# Side-chain substitutions in a minibinder against a CopZ zinc binding domain-containing protein

The target comes from a CopZ zinc binding domain-containing protein of Pseudomonadota: MRTVLAATLESVLNEGGLAAWGGKGPLFICRTPGCAVVYSNLVGNPVLTQEHLKHPYGAKLGADPAIACPCFGFTWDQVETRKKADPVSATIAAKIGSEGCDCRHTNPEGICCLAAVKEREEGG

The starting design is a minibinder of 66 residues: SLERAIERVEKIAPYFNEDDRELVREMKEFVMDEVKKNPKDKRLRRKFERFFKKLYRKFKRKYFGQ

Structure prediction before any mutation:
């Protein structure tokens, strides 16, 4: 169970999501691929879905595009295709070093995507 | 009690990184506002107390290796 801070929510939610969230406290993110819920809180109000995000949360089944790294726009398809010869994680690491990363404001999880991408490349 | 569970987290919060300190601040504000709006809801207070007890264990493990 991962908690997402207001600074991230303010950046990733669309107008409908901001209205539904109401600016009150952090939310938990649900990473379960088959679950329609993206964000909830301790009281179950609000409950936010892909419809409330500016861009689809890439961990959910049916996300189109299925974004693995929101900062740089890499998809899970690219991660799988490139993993043996030209890993996306190496490109992400290089871009972080040269350009910086704003994952707090771009990633629905509020964290860097690099660890998740590496995990998928290694066995996931 | 909820208040005591919050105090335990706050006592160790000076050792946290910026994001974890902000999480504690935002969550405390949220639960206190909810309790204020729903003063009769004892199940809600107990739910929040359990959450802060879990949060304390998580952060104690993260920062102190316990």
């Amino acid at each position: 169970m991962r908690t997402v801070l207001a600074a991230t929510l303010e950046s990733v939610l669309n107008e409908g999501g901001l209205a539904a969230w109401g600016g009150k406290g952090p939310l938990f993110i649900c990473r379960t691929p088959g679950c329609a819920v993206v964000y909830s809180n301790l009281v179950g109000n609000p409950v936010l879905t892909q419809e409330h995000l500016k861009h689809p949360y890439g961990a959910k089944l049916g996300a189109d595009p299925a974004i693995a790294c929101p900062c740089f726009g890499f998809t899970w398809d690219q991660v799988e295709t490139r993993k043996k010869a030209d890993p996306v994680s190496a490109t992400i690491a290089a871009k972080i070093g040269s350009e910086g990363c704003d994952c707090r404001h771009t990633n629905p999880e509020g964290i860097c995507c690099l660890a998740a991408v590496k995990e998928r490349e290694e066995g996931g | 009690s909820l208040e005591r569970a919050i105090e335990r987290v706050e006592k160790i919060a000076p050792y946290f990184n910026e994001d974890d300190r902000e999480l504690v601040r935002e969550m405390k504000e949220f639960v206190m506002d909810e309790v204020k709006k729903n003063p009769k809801d004892k199940r809600l207070r107990r739910k929040f107390e359990r959450f802060f007890k879990k949060l304390y264990r998580k952060f104690k493990r993260k920062y102190f290796g316990q």

The site on the target consists mostly of loops. It includes T3 and L5, next to the helical residue A6; a stretch from K24 to F28; and a segment comprising N41, L42 and V43. Much of this surface is nonpolar, with charge supplied by K24 and by R104, which lies in a helix. The binder approaches with its second and third helices.

All structures and binding outcomes described here are computed by a predictive model, and none is measured. Each design makes one substitution in the reference, meaning the best design so far, and is compared with it.

## Design 1: F30→W

Binder F30, in helix 2, rests against target G25, N41 and V43. Replacing it with tryptophan is predicted to improve binding. W30 keeps those contacts and also reaches target L42, so the larger ring probably helps by covering more nonpolar surface. This design becomes the reference, and W30 is carried forward.

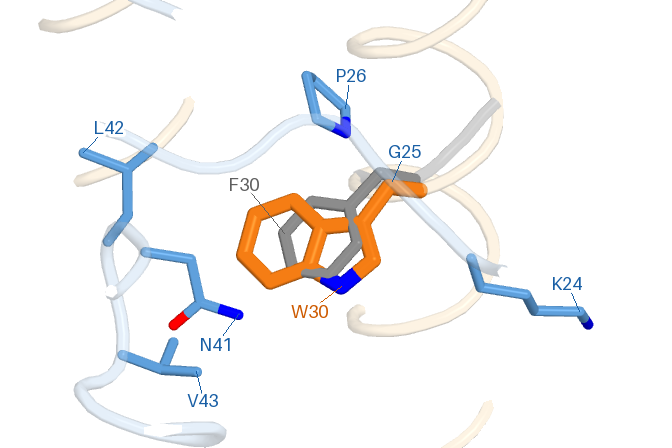
F30→W, with the old side chain in gray, the new one in orange, and target K24, G25, P26, N41, L42 and V43 in blue. Here and below, any dashes link polar atoms that lie close in one sampled model; the text counts only contacts that most of the models share.

## Design 2: M27→K

Lysine replaces binder M27, a helix 2 residue that lies against target P26 and F28. The design ranks far worse, and no reliable binding arrangement emerges. A likely reason is that lysine brings a charge to a nonpolar patch, where it would lose water without gaining a partner. The reference keeps M27.

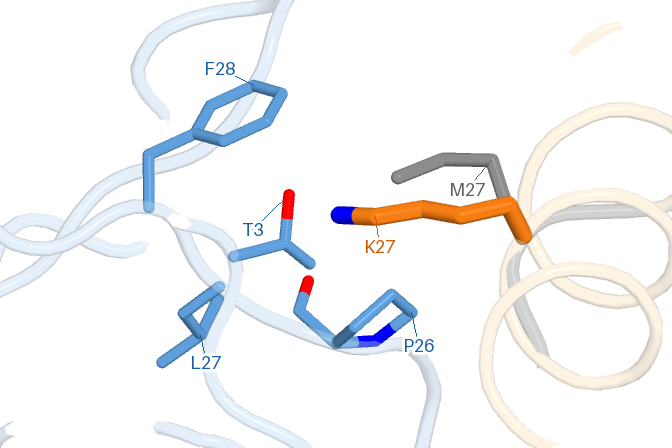
M27→K, laid onto the reference pose, with target T3, P26, L27 and F28.

## Design 3: E26→A

In helix 2, binder E26 touches target L5, A6 and P26 and forms a hydrogen bond to the backbone of A6. Shortening it to alanine is predicted to impair binding severely. Only the contact with target P26 survives. A methyl group can neither reach as far as glutamate nor accept a hydrogen bond, and both losses may contribute. E26 is retained.

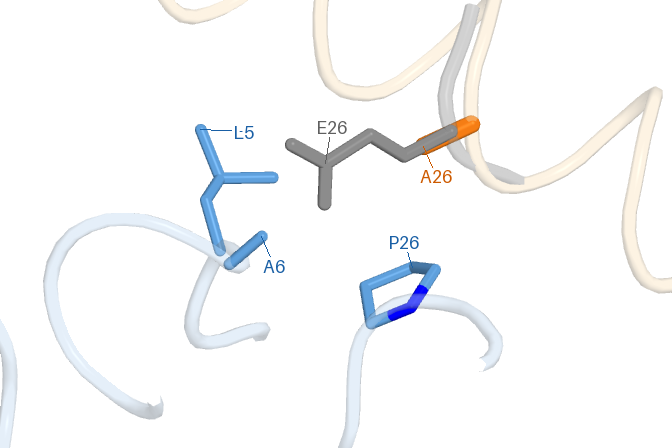
E26→A beside target L5, A6 and P26.

## Design 4: D33→N

Binder D33, farther along helix 2, forms a salt bridge with target K24. With asparagine in its place, the design ranks far worse. N33 makes no lasting contact with the target, although binder W30 gains a hydrogen bond to the backbone of target K24. Because asparagine is close to aspartate in size, the result points to the lost negative charge as the cause. D33 stays.

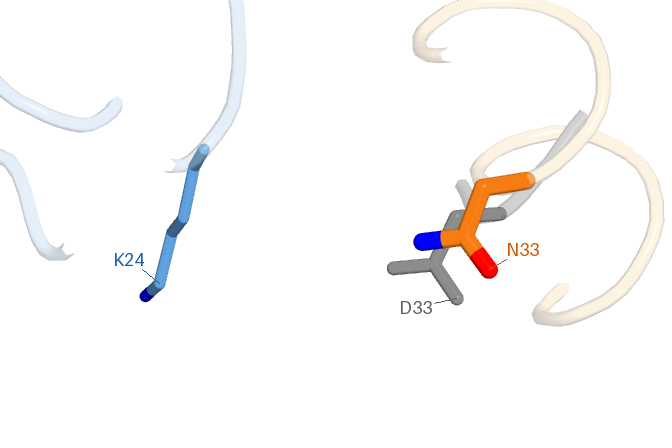
D33→N with target K24.

## Design 5: E34→K

This substitution reverses the charge of binder E34, a helix 2 residue with no persistent target contact. It is predicted to impair binding greatly, and the binder can no longer be placed with confidence. Direct contacts do not explain the result. A disturbed charge balance, within the binder or toward the target, is one possibility. The reference is unchanged.

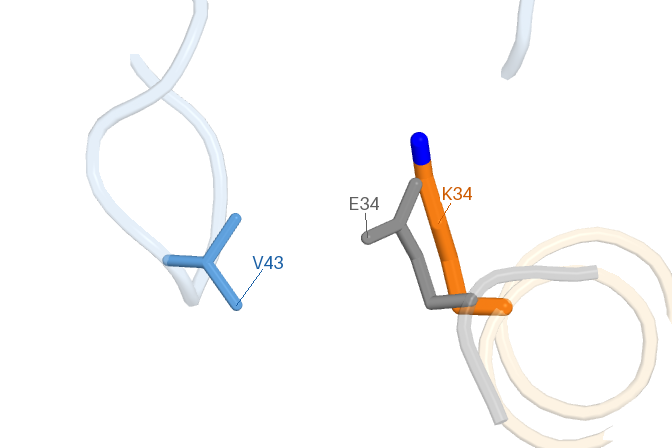
E34→K with target V43.

## Design 6: L23→M

Binder L23 sits in helix 2 against target T3 and L5. Exchanging it for methionine leaves the ranking about the same. M23 touches the same residues, which suggests that a flexible nonpolar chain of similar volume can do the work of leucine here. With no clear gain, the reference keeps L23.

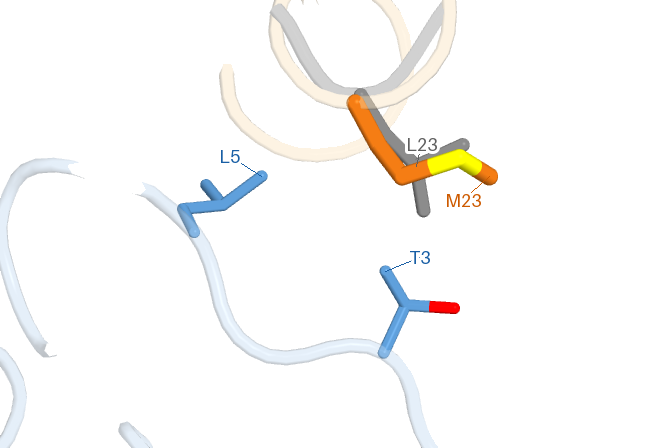
L23→M beside target T3 and L5.

## Design 7: E26→L

Leucine takes the place of binder E26, which contacts target L5 and P26 and hydrogen bonds to the A6 backbone. This design ranks far worse and yields no dependable pose. Leucine offers more nonpolar bulk than alanine but is equally unable to accept a hydrogen bond. Together, the two substitutions suggest that the carboxylate matters and that bulk cannot stand in for it. E26 remains.

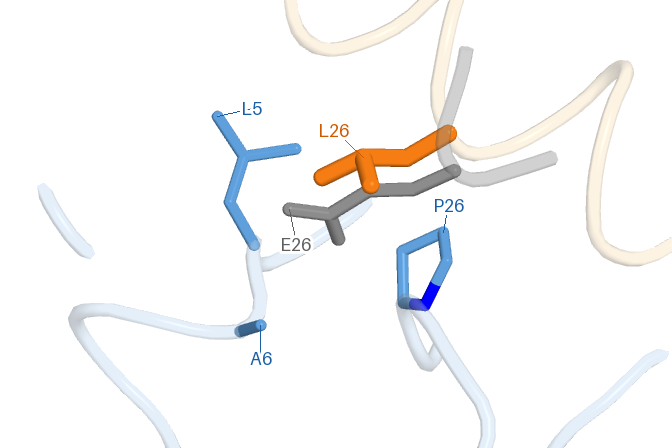
E26→L with target L5, A6 and P26.

## Design 8: L23→I

Binder L23, in contact with target T3 and L5, is changed to its isomer isoleucine. Predicted binding is essentially unchanged. I23 still meets both residues, even though its branch lies closer to the backbone. The position appears to tolerate different shapes among medium-sized nonpolar side chains. The substitution is not carried forward.

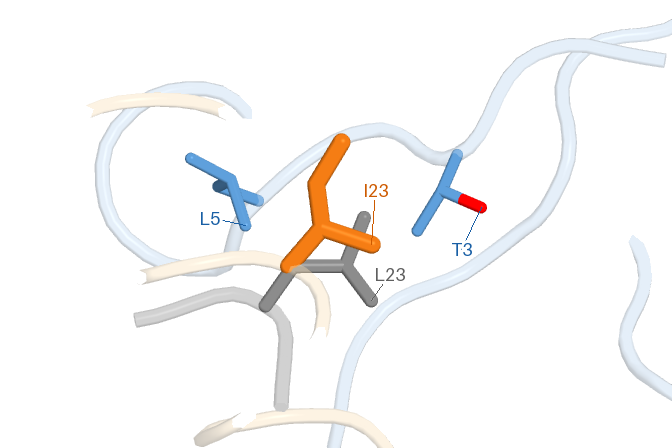
L23→I beside target T3 and L5.

## Design 9: W30→T

Binder W30 spans target G25, N41, L42 and V43. Putting threonine there is predicted to impair binding sharply, and the position of the binder becomes uncertain. A small, partly polar side chain probably cannot bridge these loop segments as an aromatic ring does, and threonine is also less favorable in a helix. The order of preference, tryptophan over phenylalanine and threonine, fits a need for broad coverage. W30 is kept.

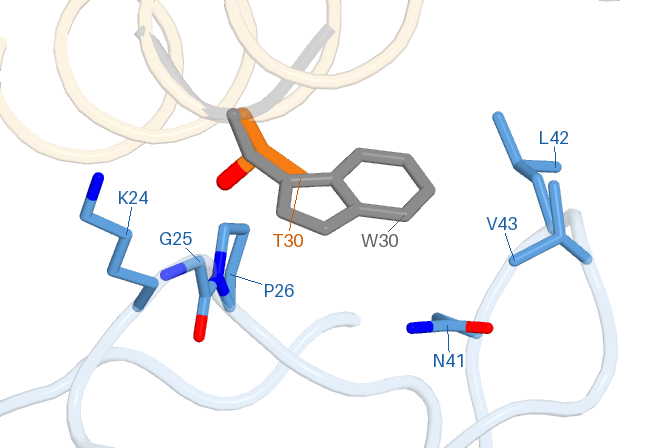
W30→T, laid onto the reference pose, with target K24, G25, P26, N41, L42 and V43.

## Design 10: L23→R

Arginine replaces binder L23, the neighbor of target T3 and L5. The design ranks worse. R23 still touches target L5 but trades its packing against T3 for a hydrogen bond to that residue's backbone. Elsewhere, binder D19 gains contact with target L5, and binder W30 with target P26.

These additions apparently do not repay the cost of placing a charged group where leucine, methionine and isoleucine all serve. New contacts alone are therefore an unreliable guide to the ranking. L23 stays.

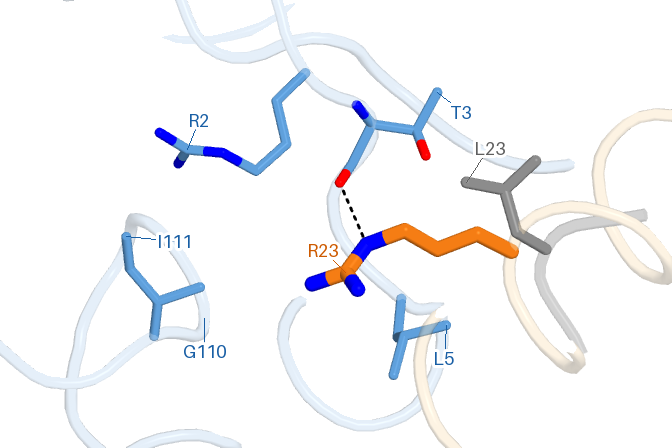
L23→R with target R2, T3, L5, G110 and I111.

## Design 11: L44→K

Binder L44, in helix 3, only grazes target V43. Changing it to lysine is predicted to impair binding. K44 actually makes fuller contact with V43, while binder E29 and D33 gain packing against target K24, so the contacts offer no clear explanation. Leucine may help hold the binder's helices together, or a charge may be unwelcome beside valine. The reference retains L44.

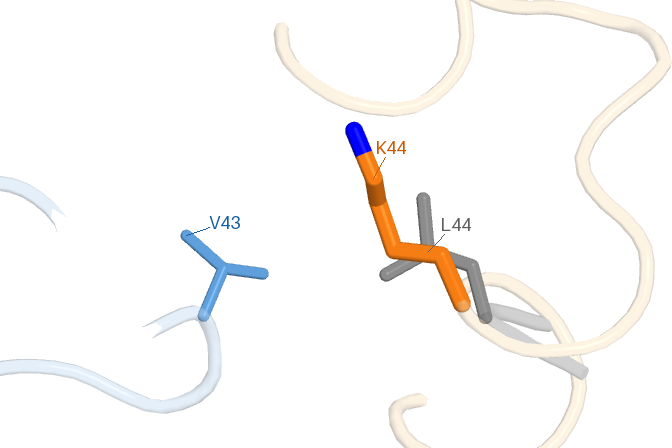
L44→K beside target V43.

## Design 12: F51→L

The ring of binder F51 extends from helix 3 to target F28 and L42. When leucine replaces it, the design ranks far worse, with no well-defined binding mode. Leucine preserves the nonpolar character but is shorter and lacks a flat aromatic face, so it may be unable to fill the space against both target residues. F51 is retained.

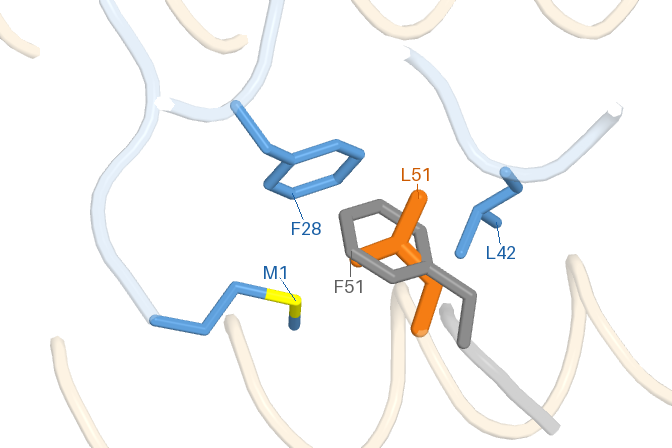
F51→L with target M1, F28 and L42.

## Design 13: F51→M

Methionine is now substituted for binder F51, again at the contact with target F28 and L42. The change is predicted to impair binding severely, and the modelled complex is unreliable. Since neither a branched nor a flexible nonpolar chain replaces phenylalanine, the size and rigid shape of the ring probably matter in addition to its hydrophobicity. The reference stands.

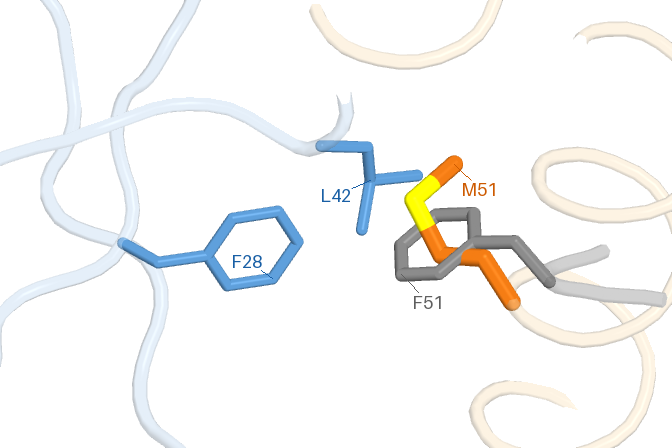
F51→M with target F28 and L42.

## Design 14: M27→W

Binder M27, which rests on target P26 and F28, is replaced by tryptophan. The design ranks far better. W27 preserves both contacts, extends to target T3, N41 and L42, and forms a hydrogen bond with T3.

The indole ring probably suits this location because it combines a broad nonpolar face with an uncharged hydrogen bond donor, allowing one side chain to engage separate loops of the target. Lysine at this position also offers a donor, but with a charge and no ring. This design becomes the reference, carrying both W27 and W30.

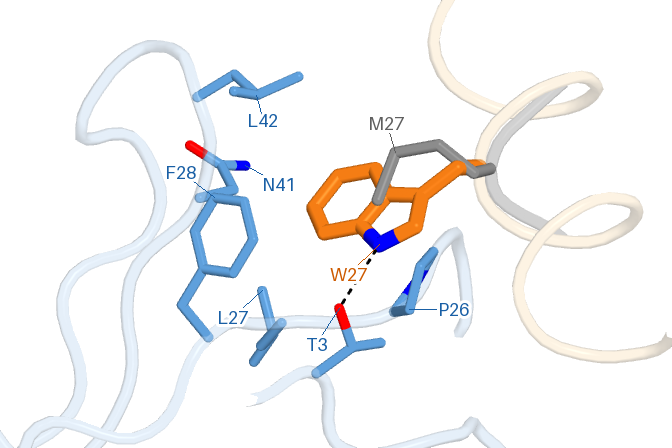
M27→W with target T3, P26, L27, F28, N41 and L42.

## Design 15: E26→P

Proline replaces binder E26, which in the new reference still touches target L5, A6 and P26 and bonds to the A6 backbone. The substitution is predicted to impair binding greatly. The proline contacts target L5 and P26 but loses A6, including the hydrogen bond. Binder W30 gains contact with target P26, whereas binder D19 loses its salt bridge to target R104.

As with alanine and leucine, the missing carboxylate is a likely cause. Proline may also distort helix 2, which would account for the changes on either side of it. E26 is kept.

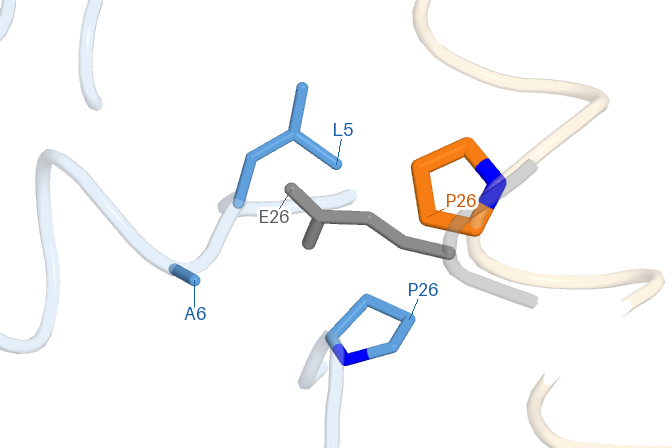
Binder E26→P beside target L5, A6 and P26.

## Design 16: V31→L

Binder V31, in helix 2, makes only glancing contact with target L42. With leucine there, the design ranks about the same. L31 remains at the margin of L42, and binder W27 loses its contact with target N41. The extra carbon seems to add no useful packing, and the reference keeps V31.

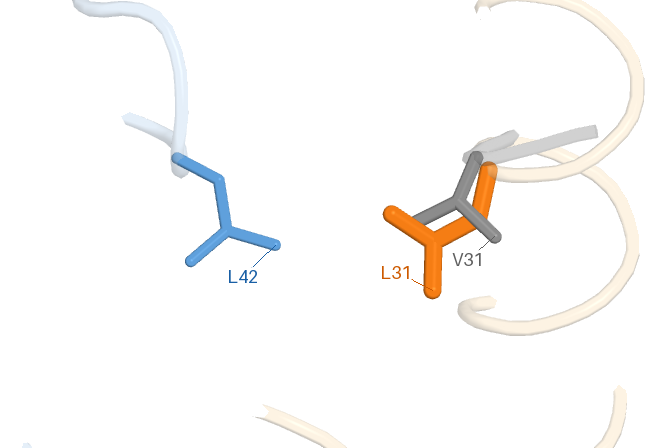
V31→L beside target L42.

## The resulting design

The best design overall is design 14, which combines F30→W with M27→W. It ranks far better than the starting design, and its interface is predicted with confidence.

Its sequence is: SLERAIERVEKIAPYFNEDDRELVREWKEWVMDEVKKNPKDKRLRRKFERFFKKLYRKFKRKYFGQ

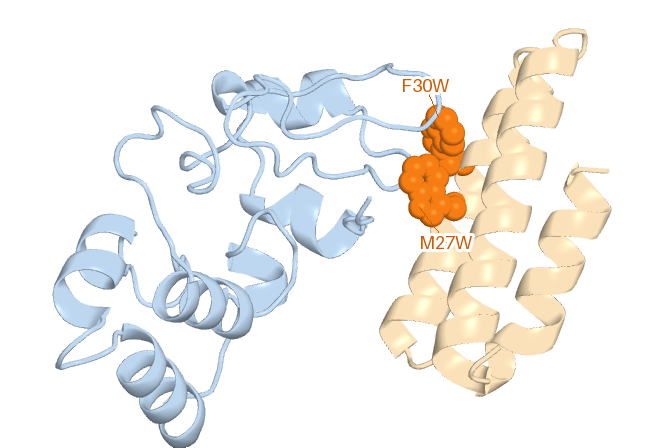
The whole final complex, with the target in pale blue, the binder in pale orange, and the side chains from M27→W and F30→W as orange spheres.

## What this target wants from a binder

The predictions favor large aromatic side chains against the target's loops. Tryptophan at binder position 27 covers target P26 and F28 while reaching T3, N41 and L42, and tryptophan at position 30 links target G25 with the segment from N41 to V43. From helix 3, phenylalanine at position 51 meets target F28 and L42. Binder F48 adds packing against target L42 and V43, and binder K47 hydrogen bonds to the L42 backbone, although neither is tested by substitution.

Around these rings, the predictions favor acidic residues with specific partners: binder E26 for the backbone of target A6, and binder D33 for target K24. Binder D19 pairs with target R104 and binder E22 touches target L5, but their contributions are not isolated. Binder position 23 accepts leucine, isoleucine or methionine about equally, and position 31 accepts valine or leucine.

The binder substitutions to avoid, according to the predictions, are those that remove the ring at position 30 or 51, remove the carboxylate at 26 or 33, or introduce a positive charge at 23, 27, 34 or 44. Positions 34 and 44 show that a residue with little or no target contact can still matter to predicted binding.